# Substitutions in a nanobody against a Burkholderiales stress responsive protein

Our target is a stress responsive protein from Burkholderiales: MLRHIVMWTLKRPEDAPKVKALLDSCKGLVPGMYEFDVGIKTEGLEANCDVVLVSTFETKDALAAYIPHPHHQGVVAQIREMAATRHVVDFNV

Our starting nanobody, numbered sequentially along its chain, is: QLQLVESGGGLVQAGGSMRLSCAASRNVDFYEVGWHRQAPGKQRELVAKIIVDIIFYADSVKGRFTISRDNTKNTVYLQMNSLKVEDTAVYYCAARKNPLTPDYWGQGTQVTVSS

Computed backbone of the complex, before any changes:
Amino acid sequence: MLRHIVMWTLKRPEDAPKVKALLDSCKGLVPGMYEFDVGIKTEGLEANCDVVLVSTFETKDALAAYIPHPHHQGVVAQIREMAATRHVVDFNV
Amino acid sequence: QLQLVESGGGLVQAGGSMRLSCAASRNVDFYEVGWHRQAPGKQRELVAKIIVDIIFYADSVKGRFTISRDNTKNTVYLQMNSLKVEDTAVYYCAARKNPLTPDYWGQGTQVTVSS
């Protein structure tokens, strides 16, 4: 299985619920999507990012089908307008 | 509980226009909100949906129907232009938090397109 984790800082931290709603709309978008959890930083805990995606795909091919999907591309375009930074790691589990 | 109330349905001649409204009982700014329809003897089908600024239309209505929202009124609209007899159906508003959660449904509003 492949774990796909992305963290964003936002230009406006108050946009976090909007980013979460957009990402949540991608749940079940392609076959082989196992976990797809979106978190917003908890107030009062130390954080250097605002939003995290924690996802698991069965294979590299499942992730490769997700990336170019038209719905996902629309979500990416909107998040890019709101994001200041983006960090990603993919690893085998 | 989220309640959805559709309005704006009725009788219209083919080629005409009609605007449906879906009023939500509370804020749905980050819900996926959609219009579905069910013609007599057919399965309910998705017509249009909106999540934030991402919009989807069924092929049968592209270029004729427009979905929009007014978040200050908790209302989602379906503007239907160039109506055809085959658009005759009960139109339902539905909302969900994400694809893995159950939908909330309105009661439906009848749209009848006469030739």
């Amino acid at each position: 299985m492949l774990r796909h984790i992305v963290m964003w800082t936002l230009k406006r931290p108050e946009d976090a619920p909007k980013v979460k709603a957009l990402l949540d709309s991608c749940k079940g978008l392609v076959p082989g999507m196992y976990e797809f959890d979106v978190g917003i930083k908890t107030e009062g805990l130390e954080a250097n990012c605002d939003v995290v995606l924690v996802s698991t795909f069965e294979t590299k091919d499942a992730l490769a089908a997700y990336i170019p999907h038209p719905h996902h591309q629309g979500v990416v375009a909107q998040i890019r307008e709101m994001a200041a930074t983006r960090h990603v790691v993919d690893f085998n589990v | 509980q989220l309640q959805l109330v559709e309005s704006g349905g009725g009788l219209v001649q083919a080629g005409g226009s009609m605007r449906l409204s879906c009023a939500a009982s509370r804020n749905v700014d980050f819900y996926e909100v959609g219009w579905h329809r069910q013609a007599p003897g057919k399965q309910r089908e998705l017509v249009a949906k909106i999540i934030v600024d991402i919009i989807f239309y069924a092929d049968s209505v592209k270029g004729r129907f427009t979905i929009s929202r007014d978040n200050t009124k908790n209302t989602v609209y379906l503007q239907m232009n160039s109506l055809k007899v085959e658009d005759t159906a009960v139109y339902y508003c539905a909302a969900r938090k994400n694809p893995l959660t159950p939908d909330y449904w309105g009661q439906g509003t009848q749209v009848t397109v006469s030739s």

Every structure and every effect on binding here is a computed prediction, not a measurement.

## D29E and E32I

We begin with D29E and E32I, both in the binder's CDR1, and predicted affinity rises. Neither original residue has a steady contact with the target. Now Glu29 grazes target Lys18, and Ile32 rests against target Ser25. Elsewhere, binder Ile54 gains target Gln78 and binder Leu100 gains target Gly28, while binder Asn98 lets go of target Asp24.

Trading a charge for a hydrophobic side chain at position 32 may help the surfaces meet, but we cannot divide the credit. We carry both substitutions forward, and this design becomes the incumbent, our best so far.

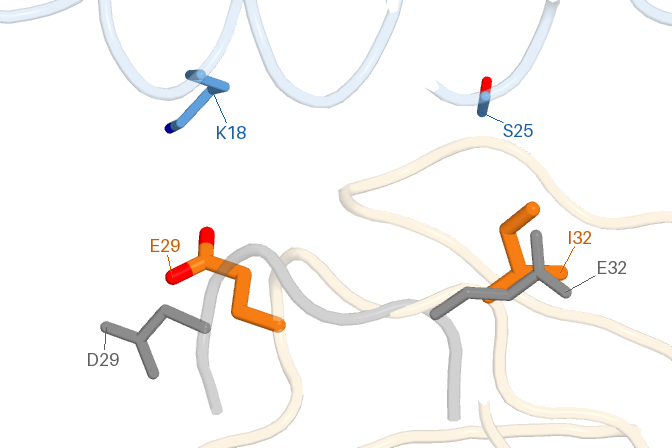
D29E and E32I beside target Lys18 and Ser25, with old side chains gray, new ones orange and target residues blue. Dashes in these pictures mark polar contacts in a single prediction; the description keeps to bonds found in a majority of the models.

## F30R and L100Y

Next come F30R in CDR1 and L100Y in CDR3. This design is far less likely to bind, by the model. In the incumbent, Phe30 lies against target Pro17, Lys18 and Ala21 on a helix, and Leu100 against the target's loop residues Lys27 and Gly28. The new design has no reliable placement, so we cannot read its contacts. Arginine near a target lysine could be unfavorable, but either substitution may be responsible.

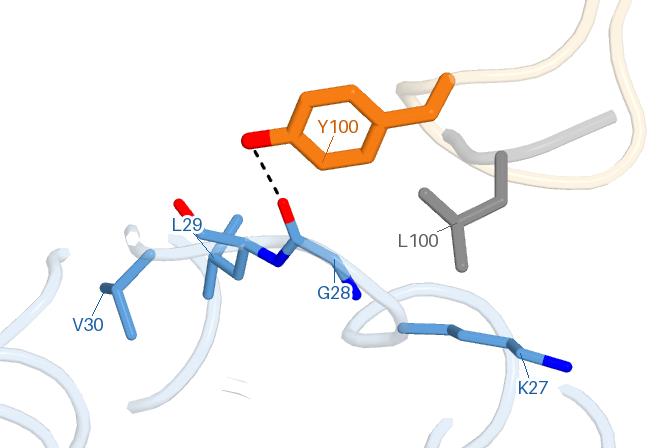
L100Y with target Lys27, Gly28, Leu29 and Val30.

## V52W and N98Y

With V52W in CDR2 and N98Y in CDR3, predicted affinity falls sharply. The incumbent's small Val52 sits against target Lys18 and Leu22, and its Asn98 meets target Lys27. With large aromatic rings at both positions, no convincing complex emerges. Crowding is a reasonable guess, though this pair cannot tell us where.

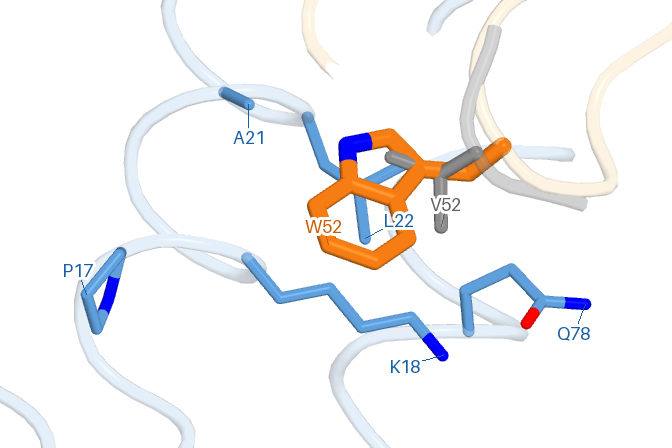
V52W among target Pro17, Lys18, Ala21, Leu22 and Gln78.

## V52Y and L100Y

Now take V52Y with L100Y. Predicted affinity is much lower than the incumbent's. Tyrosines replace two aliphatic side chains, one against target Lys18 and Leu22, the other against target Lys27 and Gly28, and the binder's position becomes uncertain. We may suspect that position 52 lacks room for a ring, but L100Y clouds the comparison.

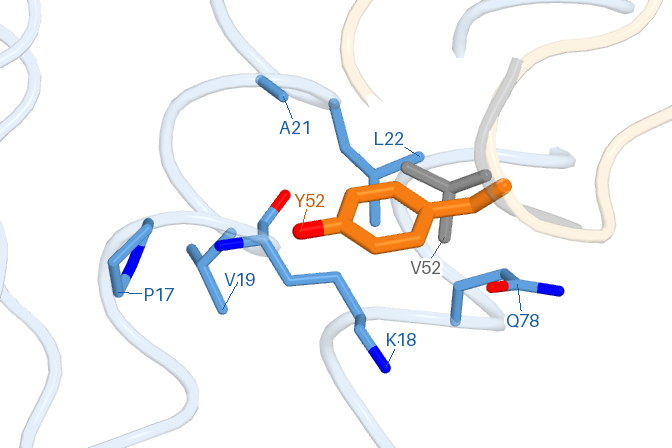
V52Y laid onto the incumbent's pose, near target Lys18, Ala21, Leu22 and Gln78.

## F30T and N98Y

Pairing F30T with N98Y makes the nanobody far less likely to bind, by the model. Threonine offers much less surface than the ring that covers target Pro17, Lys18 and Ala21, while tyrosine adds bulk where binder Asn98 meets target Lys27. Either could matter, and we have no trustworthy structure to help us decide.

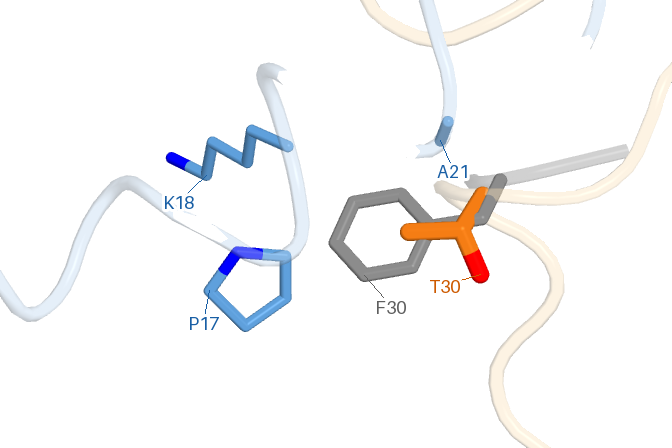
F30T beside target Pro17, Lys18 and Ala21.

## F30M and K49N

Here we combine F30M with K49N in CDR2, and predicted affinity is essentially unchanged. Met30 keeps the contacts with target Pro17, Lys18 and Ala21, which suggests that a flexible hydrophobic chain can stand in for the ring. Asn49 loses the lysine's faint touch on target His71.

Meanwhile, binder Glu29 forms a salt bridge with target Lys18, binder Asn98 regains target Asp24, and binder Leu100 leaves target Gly28. We keep the incumbent.

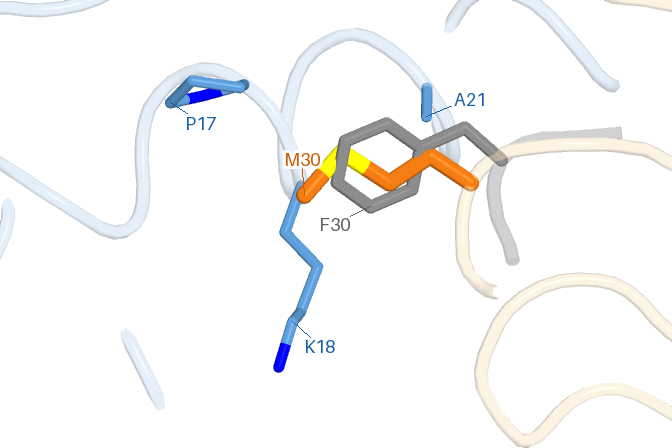
F30M with target Pro17, Lys18 and Ala21.

## I32L and N98Q

Our next design carries I32L and N98Q, and its predicted affinity is far lower. In the incumbent, Ile32 contacts target Ser25 and Asn98 contacts target Lys27. One substitution only moves a branch and the other adds a methylene group, yet the binder can no longer be placed with confidence. Chemical similarity does not guarantee a similar fit.

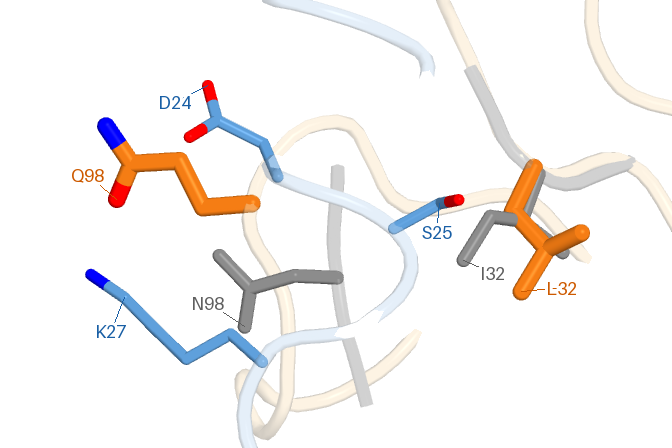
I32L and N98Q laid onto the incumbent's pose, with target Asp24, Ser25 and Lys27.

## I51M

With I51M alone, in CDR2, predicted affinity holds about level. Ile51 only brushes target Ala21, Leu22, Ser25 and His71, whereas Met51 settles against the last three. Binder Ile32 also reaches target His71, and binder Pro99 reaches target Gly28 and Leu29.

But binder Phe30, Val52 and Ile54 lose target Pro17, Lys18 and Leu22, respectively. Packing seems to be redistributed without a net benefit, and the incumbent stays.

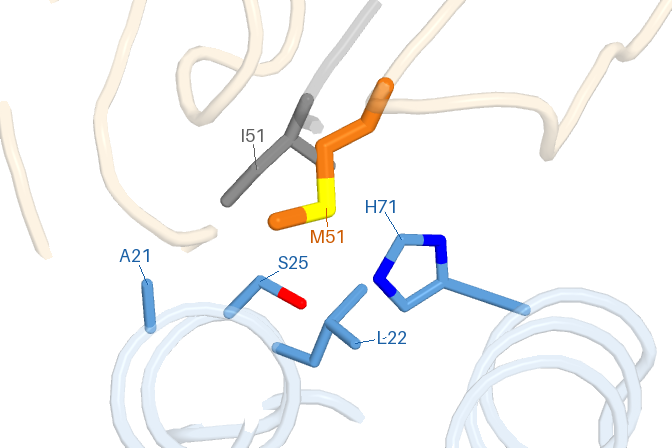
I51M among target Ala21, Leu22, Ser25 and His71.

## I51S and K97R

Put I51S together with K97R in CDR3, and predicted affinity falls steeply. Both original residues make only light contact, Ile51 around target Leu22 and His71, and Lys97 with target Asp24 and Ser25. The design has no dependable pose. A small polar serine might leave a gap, but those light contacts do not explain so large a loss.

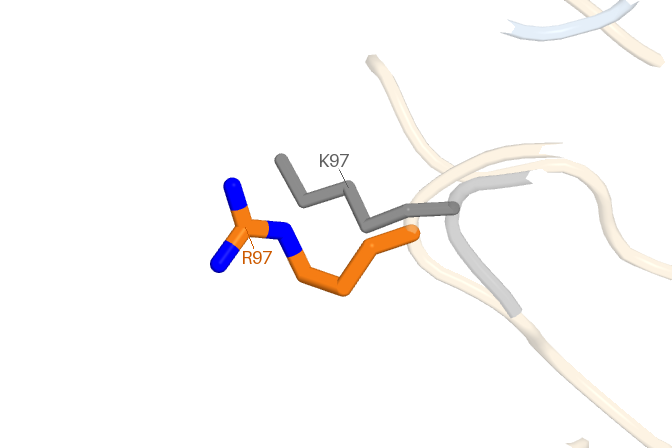
K97R laid onto the incumbent's pose, with no target residue close enough to draw.

## K97R

K97R by itself leaves the nanobody about as likely to bind, by the model. Arginine keeps the positive charge and skims target Asp24 and Ser25 just as lysine does. That points to I51S, alone or in combination, as the trouble in the previous design. We retain Lys97.

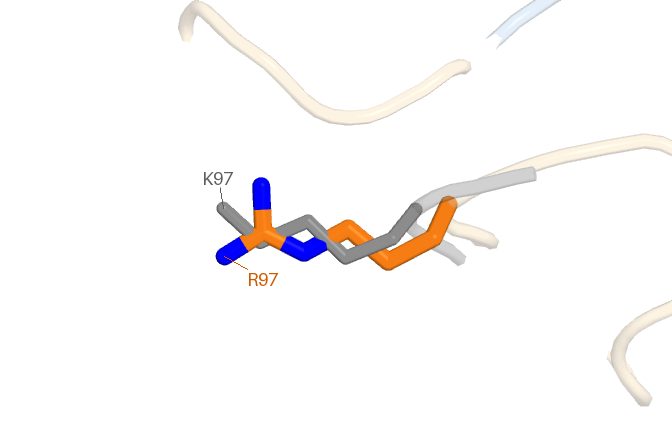
K97R, with no target residue near enough to appear.

## F30W and K49S

For F30W with K49S, predicted affinity is much lower. The incumbent's Phe30 covers target Pro17, Lys18 and Ala21, and its Lys49 just reaches target His71; the new contacts cannot be established. Tryptophan may be too large for that patch, although we cannot exclude an effect of the serine.

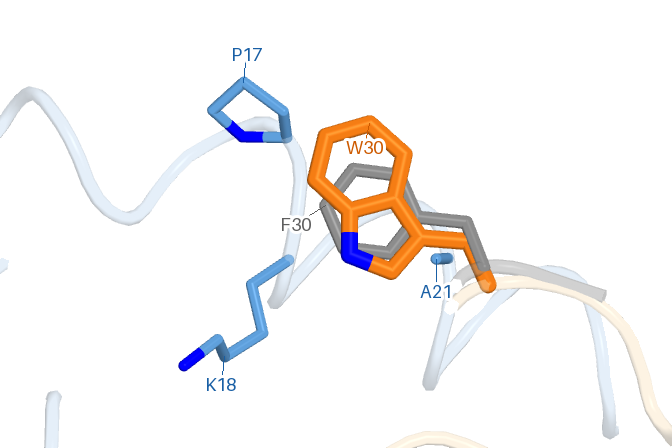
F30W near target Pro17, Lys18 and Ala21.

## L100P

Turning to L100P, we find that predicted affinity falls. Leucine lies against target Lys27 and Gly28, while proline manages only a glancing contact with that lysine. Binder Asn98 trades target Lys27 for Asp24, and binder Ile54 loses target Gln78. Proline's shorter reach and constrained backbone plausibly suit this target loop less well.

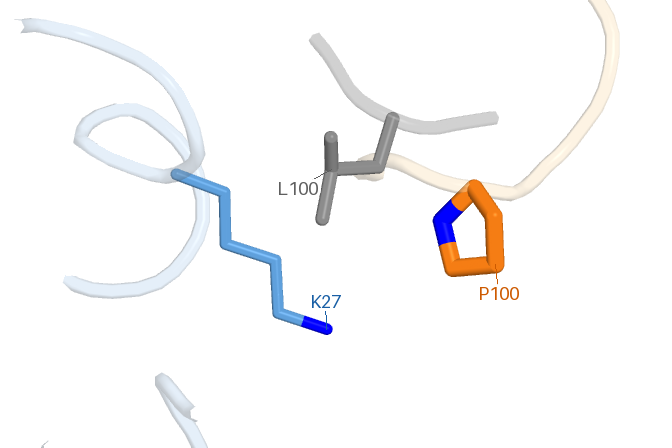
L100P beside target Lys27, with the old binder laid onto the new pose.

## V52W

Now we see V52W on its own, and the design is far less likely to bind, by the model. Valine's fit against target Lys18 and Leu22 gives way to an unresolved placement. This time one substitution is enough, which supports our inference that there is little spare room against this target helix.

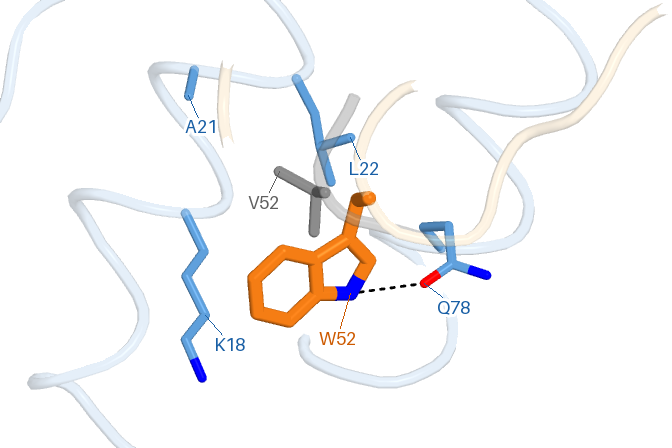
V52W with target Lys18, Ala21, Leu22 and Gln78.

## F30Y

Back in CDR1, F30Y gives higher predicted affinity. Tyr30 covers target Pro17, Lys18 and Ala21 just as phenylalanine does, and binder Asn98 picks up target Asp24. Tyrosine preserves the flat ring and adds a polar tip, but no hydrogen bond appears for it, so the contacts leave the gain largely unexplained. F30Y joins D29E and E32I in the new incumbent.

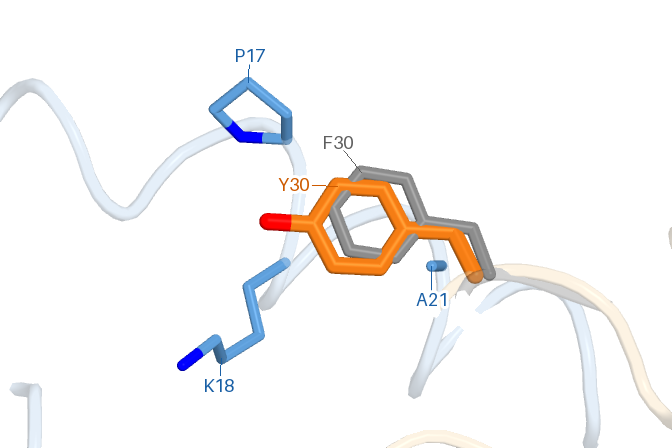
F30Y alongside target Pro17, Lys18 and Ala21.

## I32N and V52W

On this background we try I32N with V52W, and predicted affinity falls a long way. The incumbent's Ile32 meets target Ser25 and its Val52 meets target Lys18 and Leu22, but this design yields no credible arrangement. Since V52W alone causes a large loss in the earlier background, we learn little about Asn32.

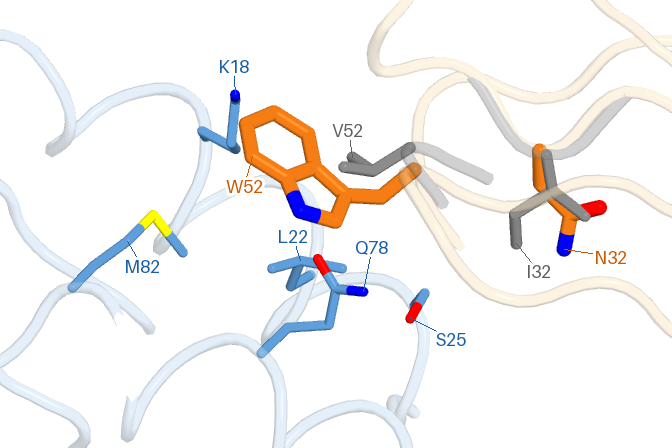
I32N and V52W laid onto the incumbent's pose, near target Lys18, Leu22, Ser25, Gln78 and Met82.

## F56I

With F56I in CDR2, predicted affinity is lower. Phe56 has no steady partner in the incumbent, yet Ile56 contacts target His71, and binder Lys49 hydrogen-bonds to that same histidine. CDR3 also shifts: Asn98 moves from target Asp24 to Ser25, and Pro99 leaves target Ser25 and Lys27 for Gly28. These changes do not clearly explain the loss, and they remind us that a new contact need not mean a better design.

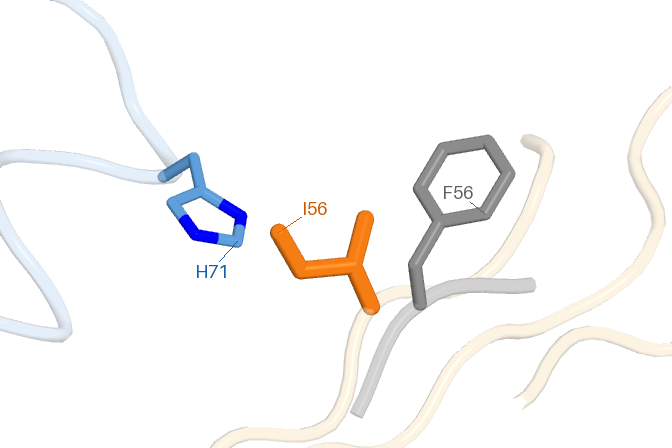
F56I next to target His71.

## I54N

Nearby in CDR2, I54N leaves predicted affinity about where it is. Ile54 lies across target Leu22, Gly74, Val75 and Gln78. Asn54 keeps only Gly74 of these, but hydrogen-bonds to the backbone of target His71. We also see the bond from binder Lys49 to that histidine again, with the same CDR3 shift. Polar bonding may offset the lost packing, and the incumbent stands.

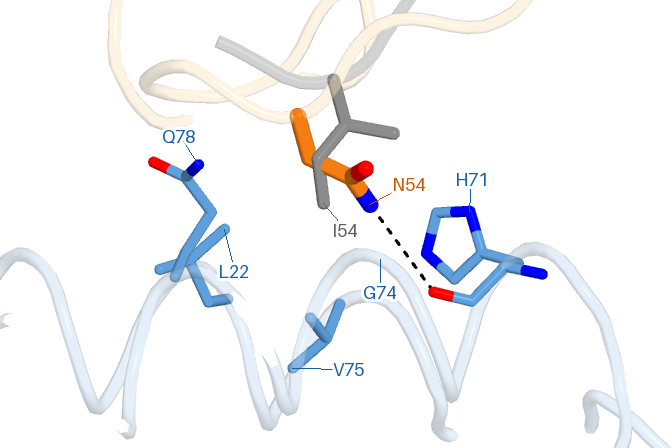
I54N among target Leu22, His71, Gly74, Val75 and Gln78.

## I54L

At the same position, I54L makes the design far more likely to bind, by the model. Leu54 contacts target Leu22, Gly74, Val75 and Gln78, the same partners as isoleucine. Binder Lys49 bonds to target His71, and CDR3 shifts as before.

Those last changes also accompany F56I and I54N, so they cannot by themselves account for the gain. Leucine branches farther from the backbone and may fit better between the target's helices, though that is an inference. We carry I54L forward.

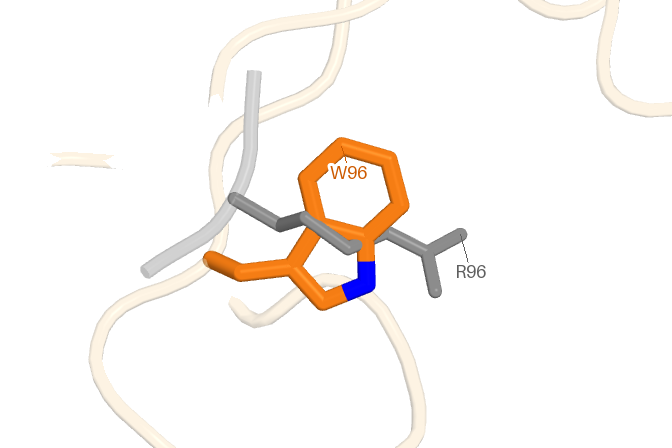
R96W, with no target residue close enough to draw.



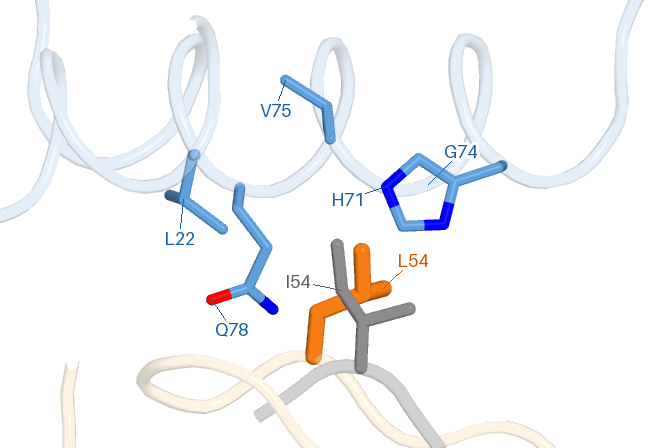
I54L among target Leu22, His71, Gly74, Val75 and Gln78.

## R96W

One design belongs just before I54L in the sequence and is made on the incumbent that still has Ile54. It carries R96W in CDR3, and its predicted affinity is far lower. Arg96 has no steady target contact, and the tryptophan design cannot be reliably positioned, so contacts offer no explanation. An effect on the binder's own loop shape is possible, and Arg96 stays.

## The resulting design and what the target asks for

Our best design overall carries D29E, F30Y, E32I and I54L. Its modelled interface is confident, and its predicted affinity is far higher than at the start.

Here is its sequence: QLQLVESGGGLVQAGGSMRLSCAASRNVEYYIVGWHRQAPGKQRELVAKIIVDLIFYADSVKGRFTISRDNTKNTVYLQMNSLKVEDTAVYYCAARKNPLTPDYWGQGTQVTVSS

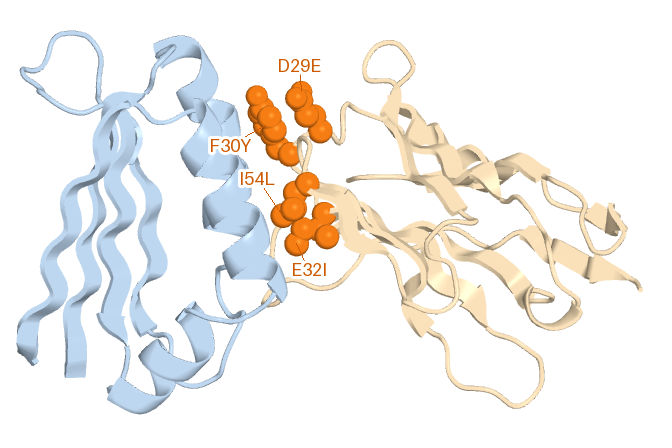
The whole final complex, with the target pale blue, the binder pale orange and side chains that differ from the start as orange spheres.

So what do the predictions favor? Against the target's helices, they favor closely fitted, largely hydrophobic side chains: binder Tyr30 over target Pro17, Lys18 and Ala21, a compact Val52 against target Lys18 and Leu22, and Leu54 spanning target Leu22, Gly74, Val75 and Gln78. Binder Ile32 meets target Ser25, although its benefit is seen only together with Glu29. In the final complex, binder Lys49 hydrogen-bonds to target His71, and the ring of binder Phe56 rests on target Pro70 and His71.

Along the target's loop from Lys27 to Leu29, the predictions favor keeping binder Asn98, Pro99 and Leu100. They argue against tryptophan at binder position 52 or 96, proline at 100 and isoleucine at 56, and probably against serine at 51. The other unfavorable substitutions appear only in pairs, so they remain suspects. Above all, the predictions favor a particular shape over added bulk: the largest gain comes from a side chain of exactly the same size.